Sequence changes in a two-helix minibinder against a YciI family protein

The target, a YciI family protein from Phenylobacterium, has the sequence MKYLCLVYLEPGALAHLTAEEQAALDRESLAYDAELERLGHFIAASALQGPSTARTIRRRGRPAPMVTDGPFAETKEVLGGFIFIEAADMEEAVAIASRIPVGQYGTIEVRPDLDIG
The starting binder, a minibinder of 69 residues, has the sequence MKEKSKIVVAEAREYAEKAKTETEIKLVYRLVARRLAMQDYFVGPDPDAEEAMRELLRFLREKLKEVQQ

The predicted pose of the binder on its target:
Amino acid sequence: MKYLCLVYLEPGALAHLTAEEQAALDRESLAYDAELERLGHFIAASALQGPSTARTIRRRGRPAPMVTDGPFAETKEVLGGFIFIEAADMEEAVAIASRIPVGQYGTIEVRPDLDIG
Amino acid sequence: MKEKSKIVVAEAREYAEKAKTETEIKLVYRLVARRLAMQDYFVGPDPDAEEAMRELLRFLREKLKEVQQ
């Protein structure tokens, strides 16, 4: 079954890291991504640019959509990226997500993909 | 380039140069792309480091094309 792991971070969440801590985060992330590939858990992932690059589109019954700059959600933590995984159940998906290295500096939401069959 | 960025960019360059298989190249590409995407908003602006990472992504993209042919 497929699960979407959404990584949320505050602005500047990584700003306090030393060069060695940032290098360690990269090494750990590379190693974990490779582990997930080897074990057959990895489907896709992407890191997103900051919310200032976003555009918001609203239809809401309009003949033409309204497009505004910026993200829809105005929260302290912003969506920084995602990892899409294959796991046996939610328990395994949470265990996998709990080891995502950048998660130590933010929050991870795990949502199951809708499997209609 | 800021001092803390120099070490991380140098390490990413080593990963990029050493990656040989399609799987390795894709993994390193994801690492560099993730770091570039997160640099400005979550770490802090560093235009020289960002350009260096863009150069590495171009290098990795060409490398990937070569192994896929």

The site on the target combines a greasy groove with an acidic rim. Leu9, Leu14, Ala47, Val78 and Gly80 line the groove, the loop residues Gly12 and Gly50 lie at one end of the contact region, and Asp26, Asp33 and Glu37 supply negative charge along the target's helices. The binder meets this surface with two helices, the second making most of the contacts. Every structure and every outcome described here is computed; none has been measured. Each mutant is compared with the incumbent, the best design so far, which at first is the starting binder.

The first mutant carries two mutations in helix 2, Leu31 to Val and Phe42 to His. In the incumbent, Leu31 packs against the target's Asp26, while Phe42 fills a pocket formed by Leu9, Glu10, Leu14, Val78 and Gly80, and its backbone hydrogen-bonds with Ala13, Leu14 and Ala15. The mutant comes out far behind in the prediction, and the incumbent stays. The model gives no trustworthy placement for the new side chains. Histidine is more polar than phenylalanine, which probably suits a greasy pocket poorly, but the pair does not isolate its effect.

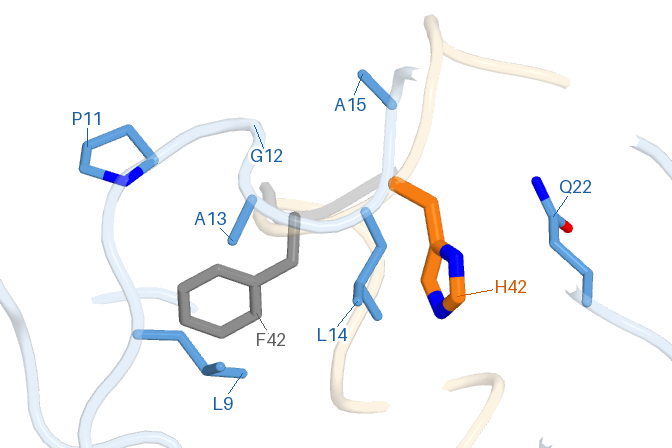
Phe42 to His, with the old side chain in gray, the new one in orange and target residues including Leu9, Leu14 and Ala15 in blue, laid onto the earlier design's pose. Only one of the repeated predictions is pictured each time, with dashes for its possible hydrogen bonds; some don't hold up in repeat predictions, and the text doesn't count them.

The second mutant combines Arg34 to Glu with Tyr41 to Phe, both in helix 2. Arg34 forms a salt bridge with the target's Asp33 and packs on Ala47; Tyr41 packs on Pro11, Gly50, Pro51 and Val78, with a backbone hydrogen bond to Gly12. Computed binding goes down sharply, so the incumbent is kept. Again the modelled pose is too uncertain to read new contacts. The reversed charge at position 34, now facing an acidic rim, is a plausible cause, though Phe41 cannot be cleared.

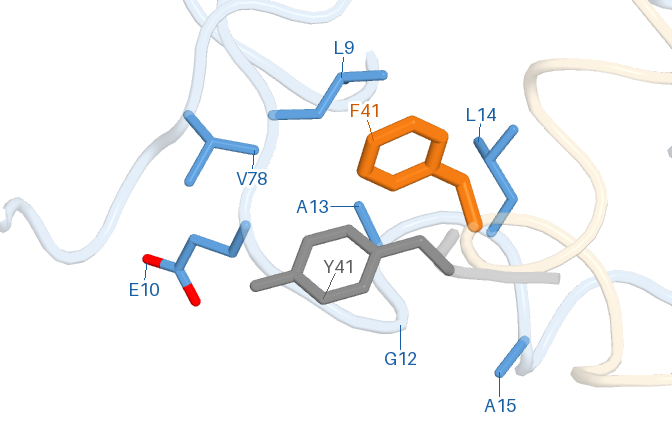
Tyr41 to Phe near target residues Gly12, Leu14 and Val78, laid onto the earlier design's pose.

Next come Met38 to Trp and Tyr41 to Lys. Met38, in the middle of helix 2, touches only the target's Leu14, whereas Tyr41 has the contacts just described. This mutant comes out ahead in the prediction and becomes the incumbent. Trp38 now packs on Leu9, Leu14, Ala47, Gly80 and Val102, and its side chain hydrogen-bonds to the backbone of Gly80. Lys41 keeps Pro11, Gly50, Pro51 and the backbone bond to Gly12, but loses Val78. Arg34 exchanges its salt bridge with Asp33 for a hydrogen bond to Ser29. The large aromatic surface of Trp38 probably helps, although the two mutations were made together.

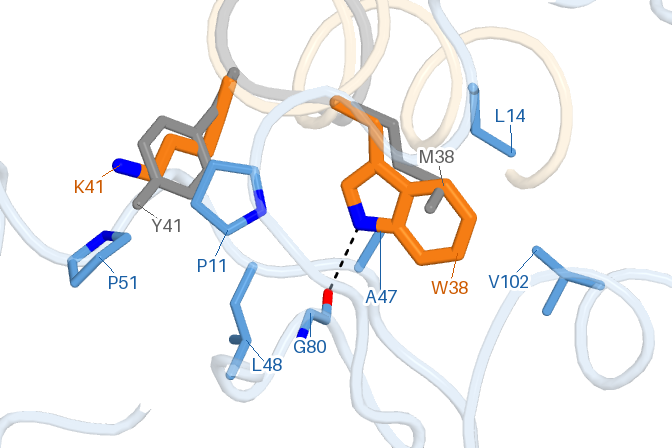
Met38 to Trp and Tyr41 to Lys, with target residues including Leu14, Ala47, Pro51, Gly80 and Val102.

Arg30 to Pro and Pro45 to Asp follow. Arg30, in helix 2, makes a salt bridge with the target's Glu37 and packs on the target's Phe42; Pro45, in the loop after the helix, has no steady contact. The double mutant is predicted to destabilize the complex severely and is set aside. No reliable pose emerges. Proline within a helix disrupts its hydrogen bonding, and here it also removes a positive charge, so position 30 is the likelier source of the loss.

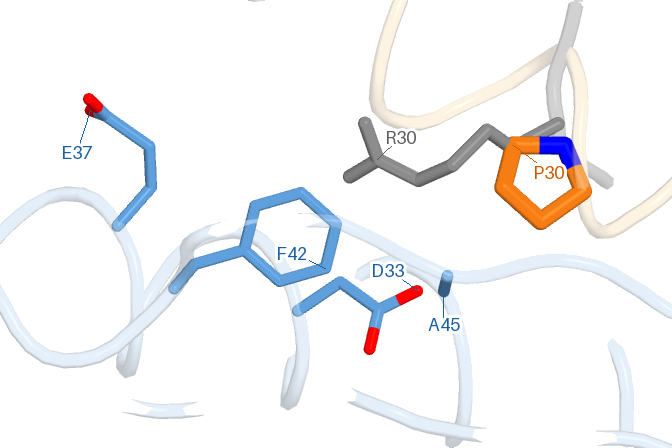
Arg30 to Pro, with target residues Asp33, Glu37, Phe42 and Ala45.

Another pair in helix 2 is Arg35 to Leu and Val43 to Ala. Arg35 hydrogen-bonds to the target's Gln22 and forms a salt bridge with Asp26, while Val43 packs on Leu14. Predicted affinity falls a long way, and the incumbent is retained. Leu35 only grazes Gln22 and Asp26, and Ala43 makes slight contact with Ala15 instead of packing on Leu14. Weakened contact at both positions fits the result, but the pair does not show which matters more.

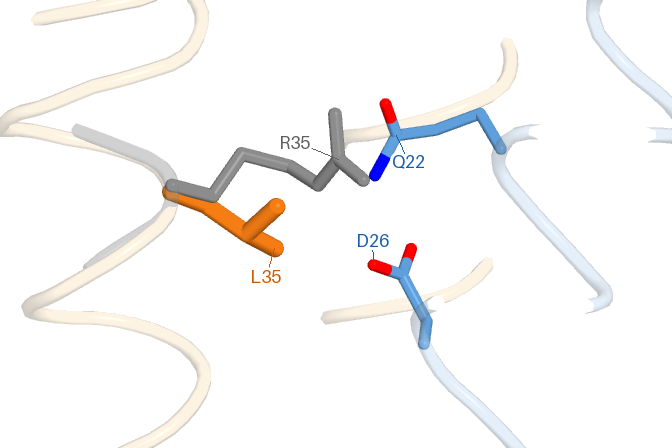
Arg35 to Leu beside target residues Gln22 and Asp26.

Tyr15 to Phe, in helix 1, is tested with Arg34 to Ser. Tyr15 packs on the target's Leu30; Arg34 hydrogen-bonds to Ser29 and packs on Ala47. The mutant comes out behind in the prediction and is not carried forward. Phe15 keeps Leu30 and adds Arg27, while Ser34 has only slight contact with Ala47. Trp38 also loses its packing on Leu14. Serine is short and uncharged, which makes position 34 the more likely weak point.

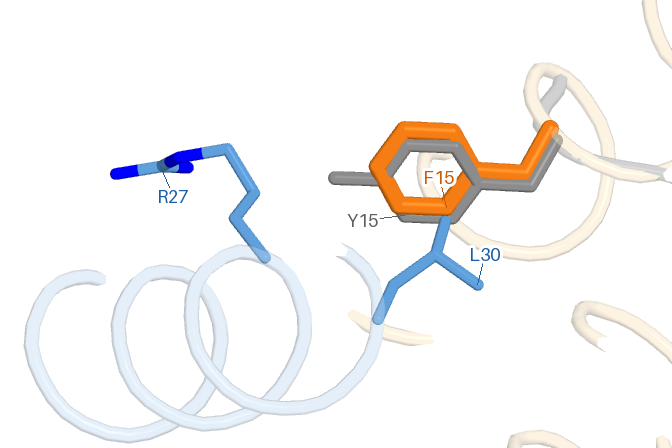
Tyr15 to Phe, with target residues Arg27 and Leu30.

The following mutant has Tyr15 to Ile and Lys41 to Val. Tyr15 still packs on Leu30 in the incumbent, and Lys41 spans Pro11, Gly50 and Pro51 while its backbone bonds to Gly12. Computed binding is essentially unchanged, and the incumbent stays. Ile15 scarcely reaches Leu30, and Val41 keeps Gly50 and the Gly12 backbone bond. Arg30 loses its salt bridge with Glu37, while Lys4 and Val8 gain packing on Thr18 and Ala19. These gains may offset the losses.

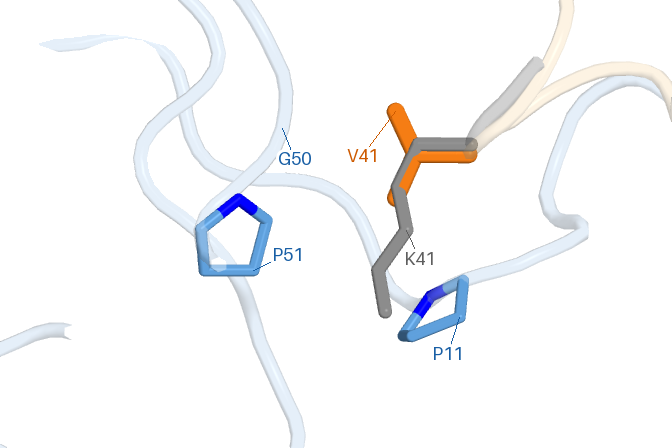
Lys41 to Val, with target residues Pro11, Gly50 and Pro51.

Trp38 to Phe and Phe42 to Ser alter two neighbors in the groove. Trp38 has the broad contacts and the Gly80 hydrogen bond described above; Phe42 packs on Leu9, Glu10, Pro11, Leu14, Val78 and Gly80 and keeps its three backbone bonds. The combination is computed to be strongly unfavorable, leaving the incumbent in place. The new pose cannot be trusted in detail. Serine offers little greasy surface and phenylalanine less than tryptophan, so poorer filling of the groove is a reasonable inference.

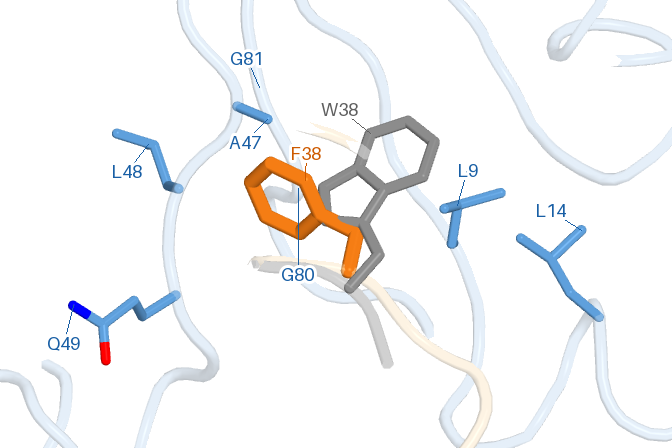
Trp38 to Phe, with target residues including Leu9, Leu14, Ala47 and Gly80, laid onto the earlier design's pose.

The next mutations are Leu27 to Ala, near the start of helix 2, and Lys41 to Glu. Leu27 packs on the target's Asp33 and Ala34, and Lys41 lies against Pro11, Gly50 and Pro51. Predicted affinity rises, and this mutant becomes the incumbent. Ala27 only brushes Leu30 and Asp33; Glu41 preserves all the contacts of Lys41. Elsewhere, Thr23 packs on Glu37, Arg30 on Ala45 and Leu31 on Leu30. Removing a bulky greasy side chain from beside an aspartate may be what helps, though the effect is not isolated.

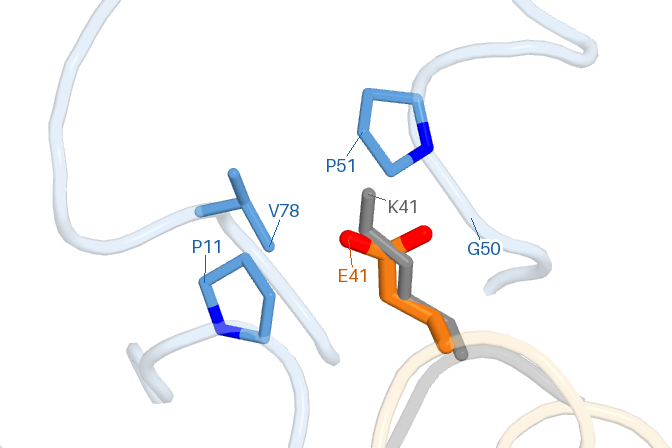
Lys41 to Glu, with target residues Pro11, Gly50, Pro51 and Val78.

Glu11 to Ala is joined with Glu41 to Pro. In helix 1, Glu11 lightly touches the target's Ala23; Glu41 packs on Pro11, Gly50 and Pro51. The mutant comes out far behind in the prediction and is dropped. Ala11 makes no steady contact. Pro41 retains Gly50 and the backbone bond to Gly12, but Arg34 loses a salt bridge with Asp26, Ala37 its packing on Gln49 and Trp38 its hydrogen bond to Gly80. Strain from proline in the helix could explain this wider disturbance.

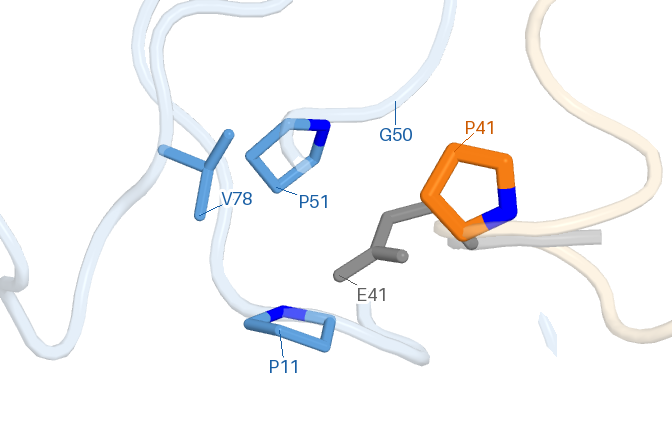
Glu41 to Pro, with target residues Pro11, Gly50, Pro51 and Val78.

Glu41 to Val and Val43 to Ile come next, replacing a residue at the Pro11, Gly50 and Pro51 surface and one that packs on Leu14. The prediction shows no real change, so the incumbent remains. Val41 keeps Gly50 and the Gly12 backbone bond, and Ile43 still packs on Leu14. Glu11 gains a salt bridge with the target's Arg27, while Arg35 loses its links to Gln22's backbone and Asp26. A charge pair gained against one lost may account for the balance.

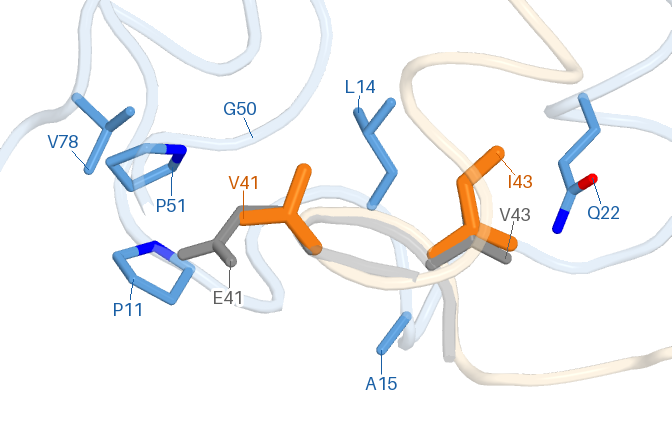
Glu41 to Val and Val43 to Ile, with target residues including Pro11, Leu14, Gly50 and Pro51.

Two arginines change in the mutant with Arg30 to Lys and Arg35 to Gln. Arg30 pairs with the target's Asp33 and packs on Phe42 and Ala45. Arg35 pairs with Asp26, packs on Gln22 and hydrogen-bonds to both its side chain and backbone. This mutant is computed to be unfavorable, and the incumbent holds. Lys30 has only faint contact with Asp33 and Phe42, and Gln35 keeps a hydrogen bond to Asp26. Weaker charge pairing fits the loss, but the two positions cannot be separated.

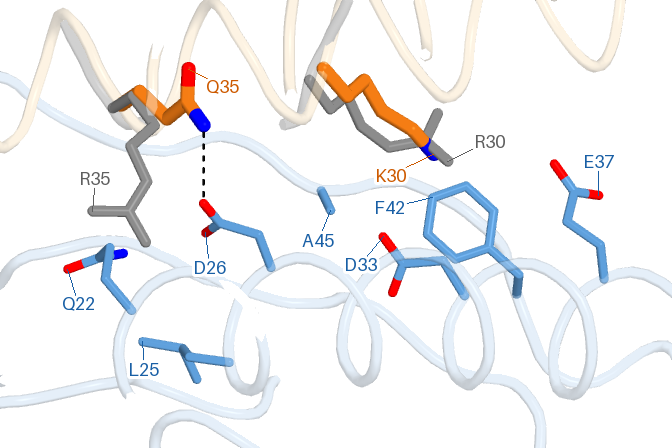
Arg30 to Lys and Arg35 to Gln, with target residues including Gln22, Asp26, Asp33 and Glu37.

Arg35 to Phe is then paired with Glu41 to Asp. The old residues have the contacts already given: Arg35 at Gln22 and Asp26, Glu41 at Pro11, Gly50 and Pro51. Computed binding stays level, and the incumbent is kept. Phe35 has no steady contact, while Asp41 packs on Gly50 and Pro51 and its side chain hydrogen-bonds to the backbone of Gly50. The contacts do not clearly explain why losing those of Arg35 costs so little here.

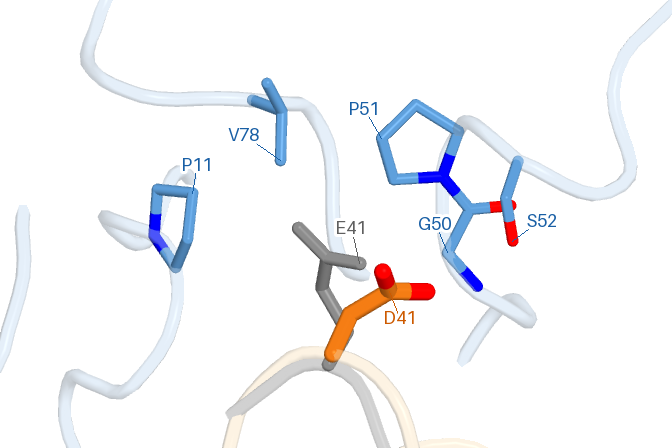
Glu41 to Asp, with target residues including Pro11, Gly50, Pro51 and Val78.

Val8 to Tyr, in helix 1, accompanies Ala37 to Phe, in helix 2. Val8 packs on the target's Gln22, and Ala37 on Ala47 and Gln49. The larger side chains are predicted to destabilize the complex markedly, and the incumbent stays. Tyr8 moves to Asp26; Phe37 touches Ala47, Leu48 and Gln49, while Glu41 loses Pro11 and Gly50. Added bulk probably disturbs the close fit, with no way to apportion the blame.

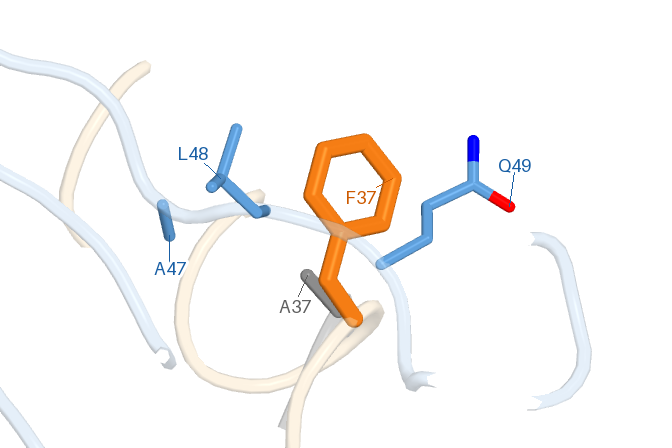
Ala37 to Phe, with target residues Ala47, Leu48 and Gln49.

Ala27 to Phe and Trp38 to Ile change the size of two side chains in opposite directions. Ala27 lightly meets Leu30 and Asp33, and Trp38 spans the groove from Leu9 to Val102. The result is far behind in the prediction, so neither mutation is kept. Phe27 packs on Leu30, Asp33, Ala34 and Glu37, but Ile38 retains only Leu14. The lost aromatic surface at position 38 is a likely contributor, as is a greasy ring placed among acidic residues.

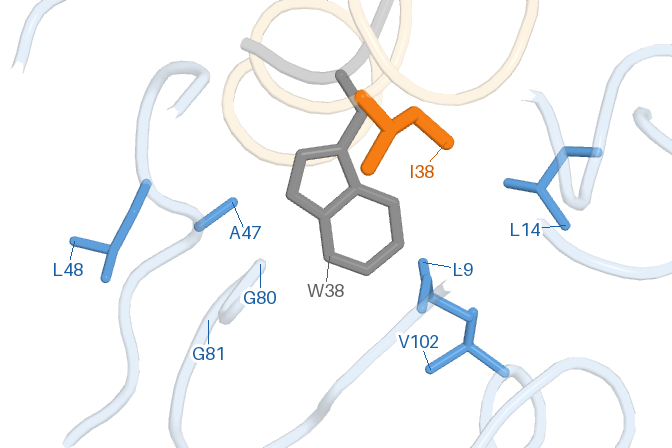
Trp38 to Ile, with target residues including Leu9, Leu14, Ala47, Gly80 and Val102.

Glu41 to Tyr and Phe42 to Leu form the following mutant. Glu41 packs on Pro11, Gly50 and Pro51; Phe42 occupies its pocket from Leu9 to Gly80. The pair is predicted to stabilize the complex and becomes the incumbent. Tyr41 packs on Gln49, Gly50, Pro51 and Val78, and its side chain hydrogen-bonds to the backbone of Leu48. Leu42 packs only on Leu9 and Leu14, with backbone bonds to Leu14 and Ala15. The large, partly polar Tyr41 may supply the gain, though the pair leaves this open.

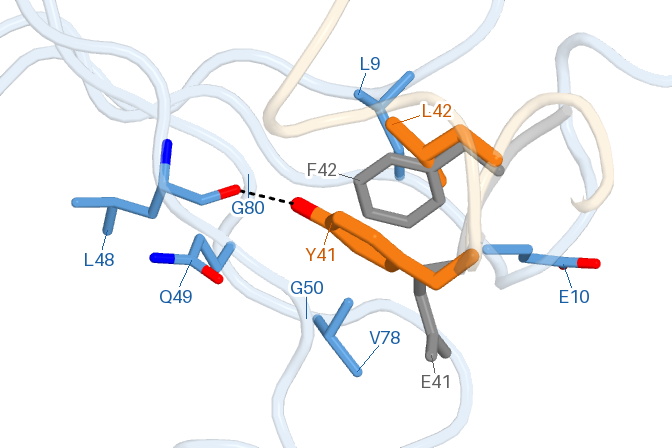
Glu41 to Tyr and Phe42 to Leu, with target residues including Leu9, Leu48, Gln49, Gly50 and Val78.

Glu11 to Lys and Leu42 to Tyr are tried together. Glu11 barely contacts Ala23, and Leu42 has the reduced packing just described. The mutant is computed to be on a par with the incumbent, which is retained. Lys11 finds no steady partner. Tyr42 adds packing on Glu10 and a backbone bond to Ala13, but Tyr41 gives up its hydrogen bond to Leu48 and its packing on Gln49. Gains at one position and losses at its neighbor may cancel.

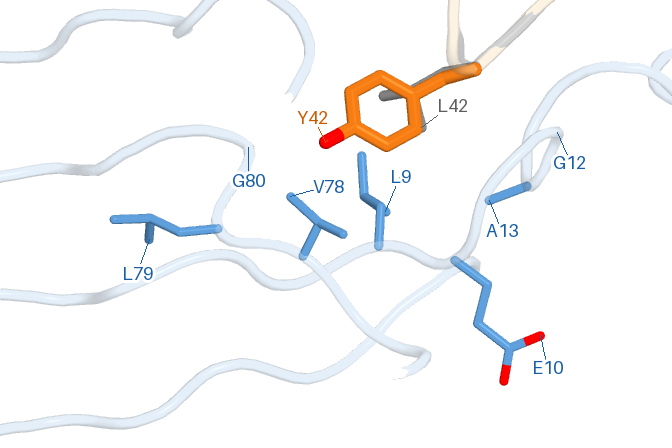
Leu42 to Tyr, with target residues including Leu9, Glu10, Ala13, Val78 and Gly80.

The best design overall is therefore the mutant that brought in Tyr41 and Leu42. It is predicted to bind far better than the starting binder, from which it differs by Ala27, Trp38 and Leu42; position 41 has returned to its original tyrosine. Its sequence is MKEKSKIVVAEAREYAEKAKTETEIKAVYRLVARRLAWQDYLVGPDPDAEEAMRELLRFLREKLKEVQQ

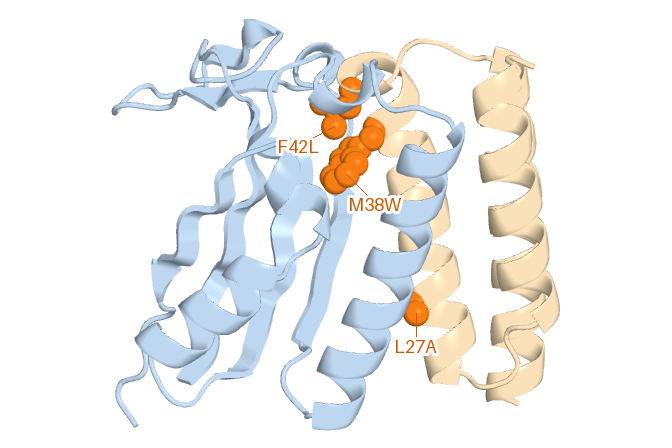
The whole final complex, with the target in pale blue, the binder in pale orange and the side chains that differ from the start as orange spheres.

For this target, the predictions favor a second helix that combines a greasy center with positively charged flanks. Position 38 carries much of the groove contact and favors tryptophan; Phe and Ile there both appear in mutants that fall far behind, each with a second mutation. Position 42 wants a hydrophobic or aromatic side chain: Phe, Leu and Tyr all serve, while the pairs containing His or Ser fare badly. Position 41 is more forgiving. Tyr gives the widest contact in the final design, and Lys, Glu, Val and Asp are tolerated in their pairings, but proline is best avoided there and at position 30.

Arginine at positions 30 and 34 suits the target's acidic residues, and every pair that replaces either one loses ground. Arg35 also meets Asp26 and Gln22, yet its importance is less certain, because the mutant with Phe35 holds level while those with Leu35 and Gln35 fall behind. Small residues look preferable at positions 27 and 37, where the mutants adding phenylalanine do poorly, again with partner mutations that share the blame. At position 43, Val or Ile keeps contact with Leu14. Position 15 seems not to require an aromatic ring, since Ile is tolerated alongside Val41. Overall, the predictions favor filling the groove, keeping positive charge beside the acidic rim, and avoiding negative charge at position 34 and extra bulk where the helices already fit closely.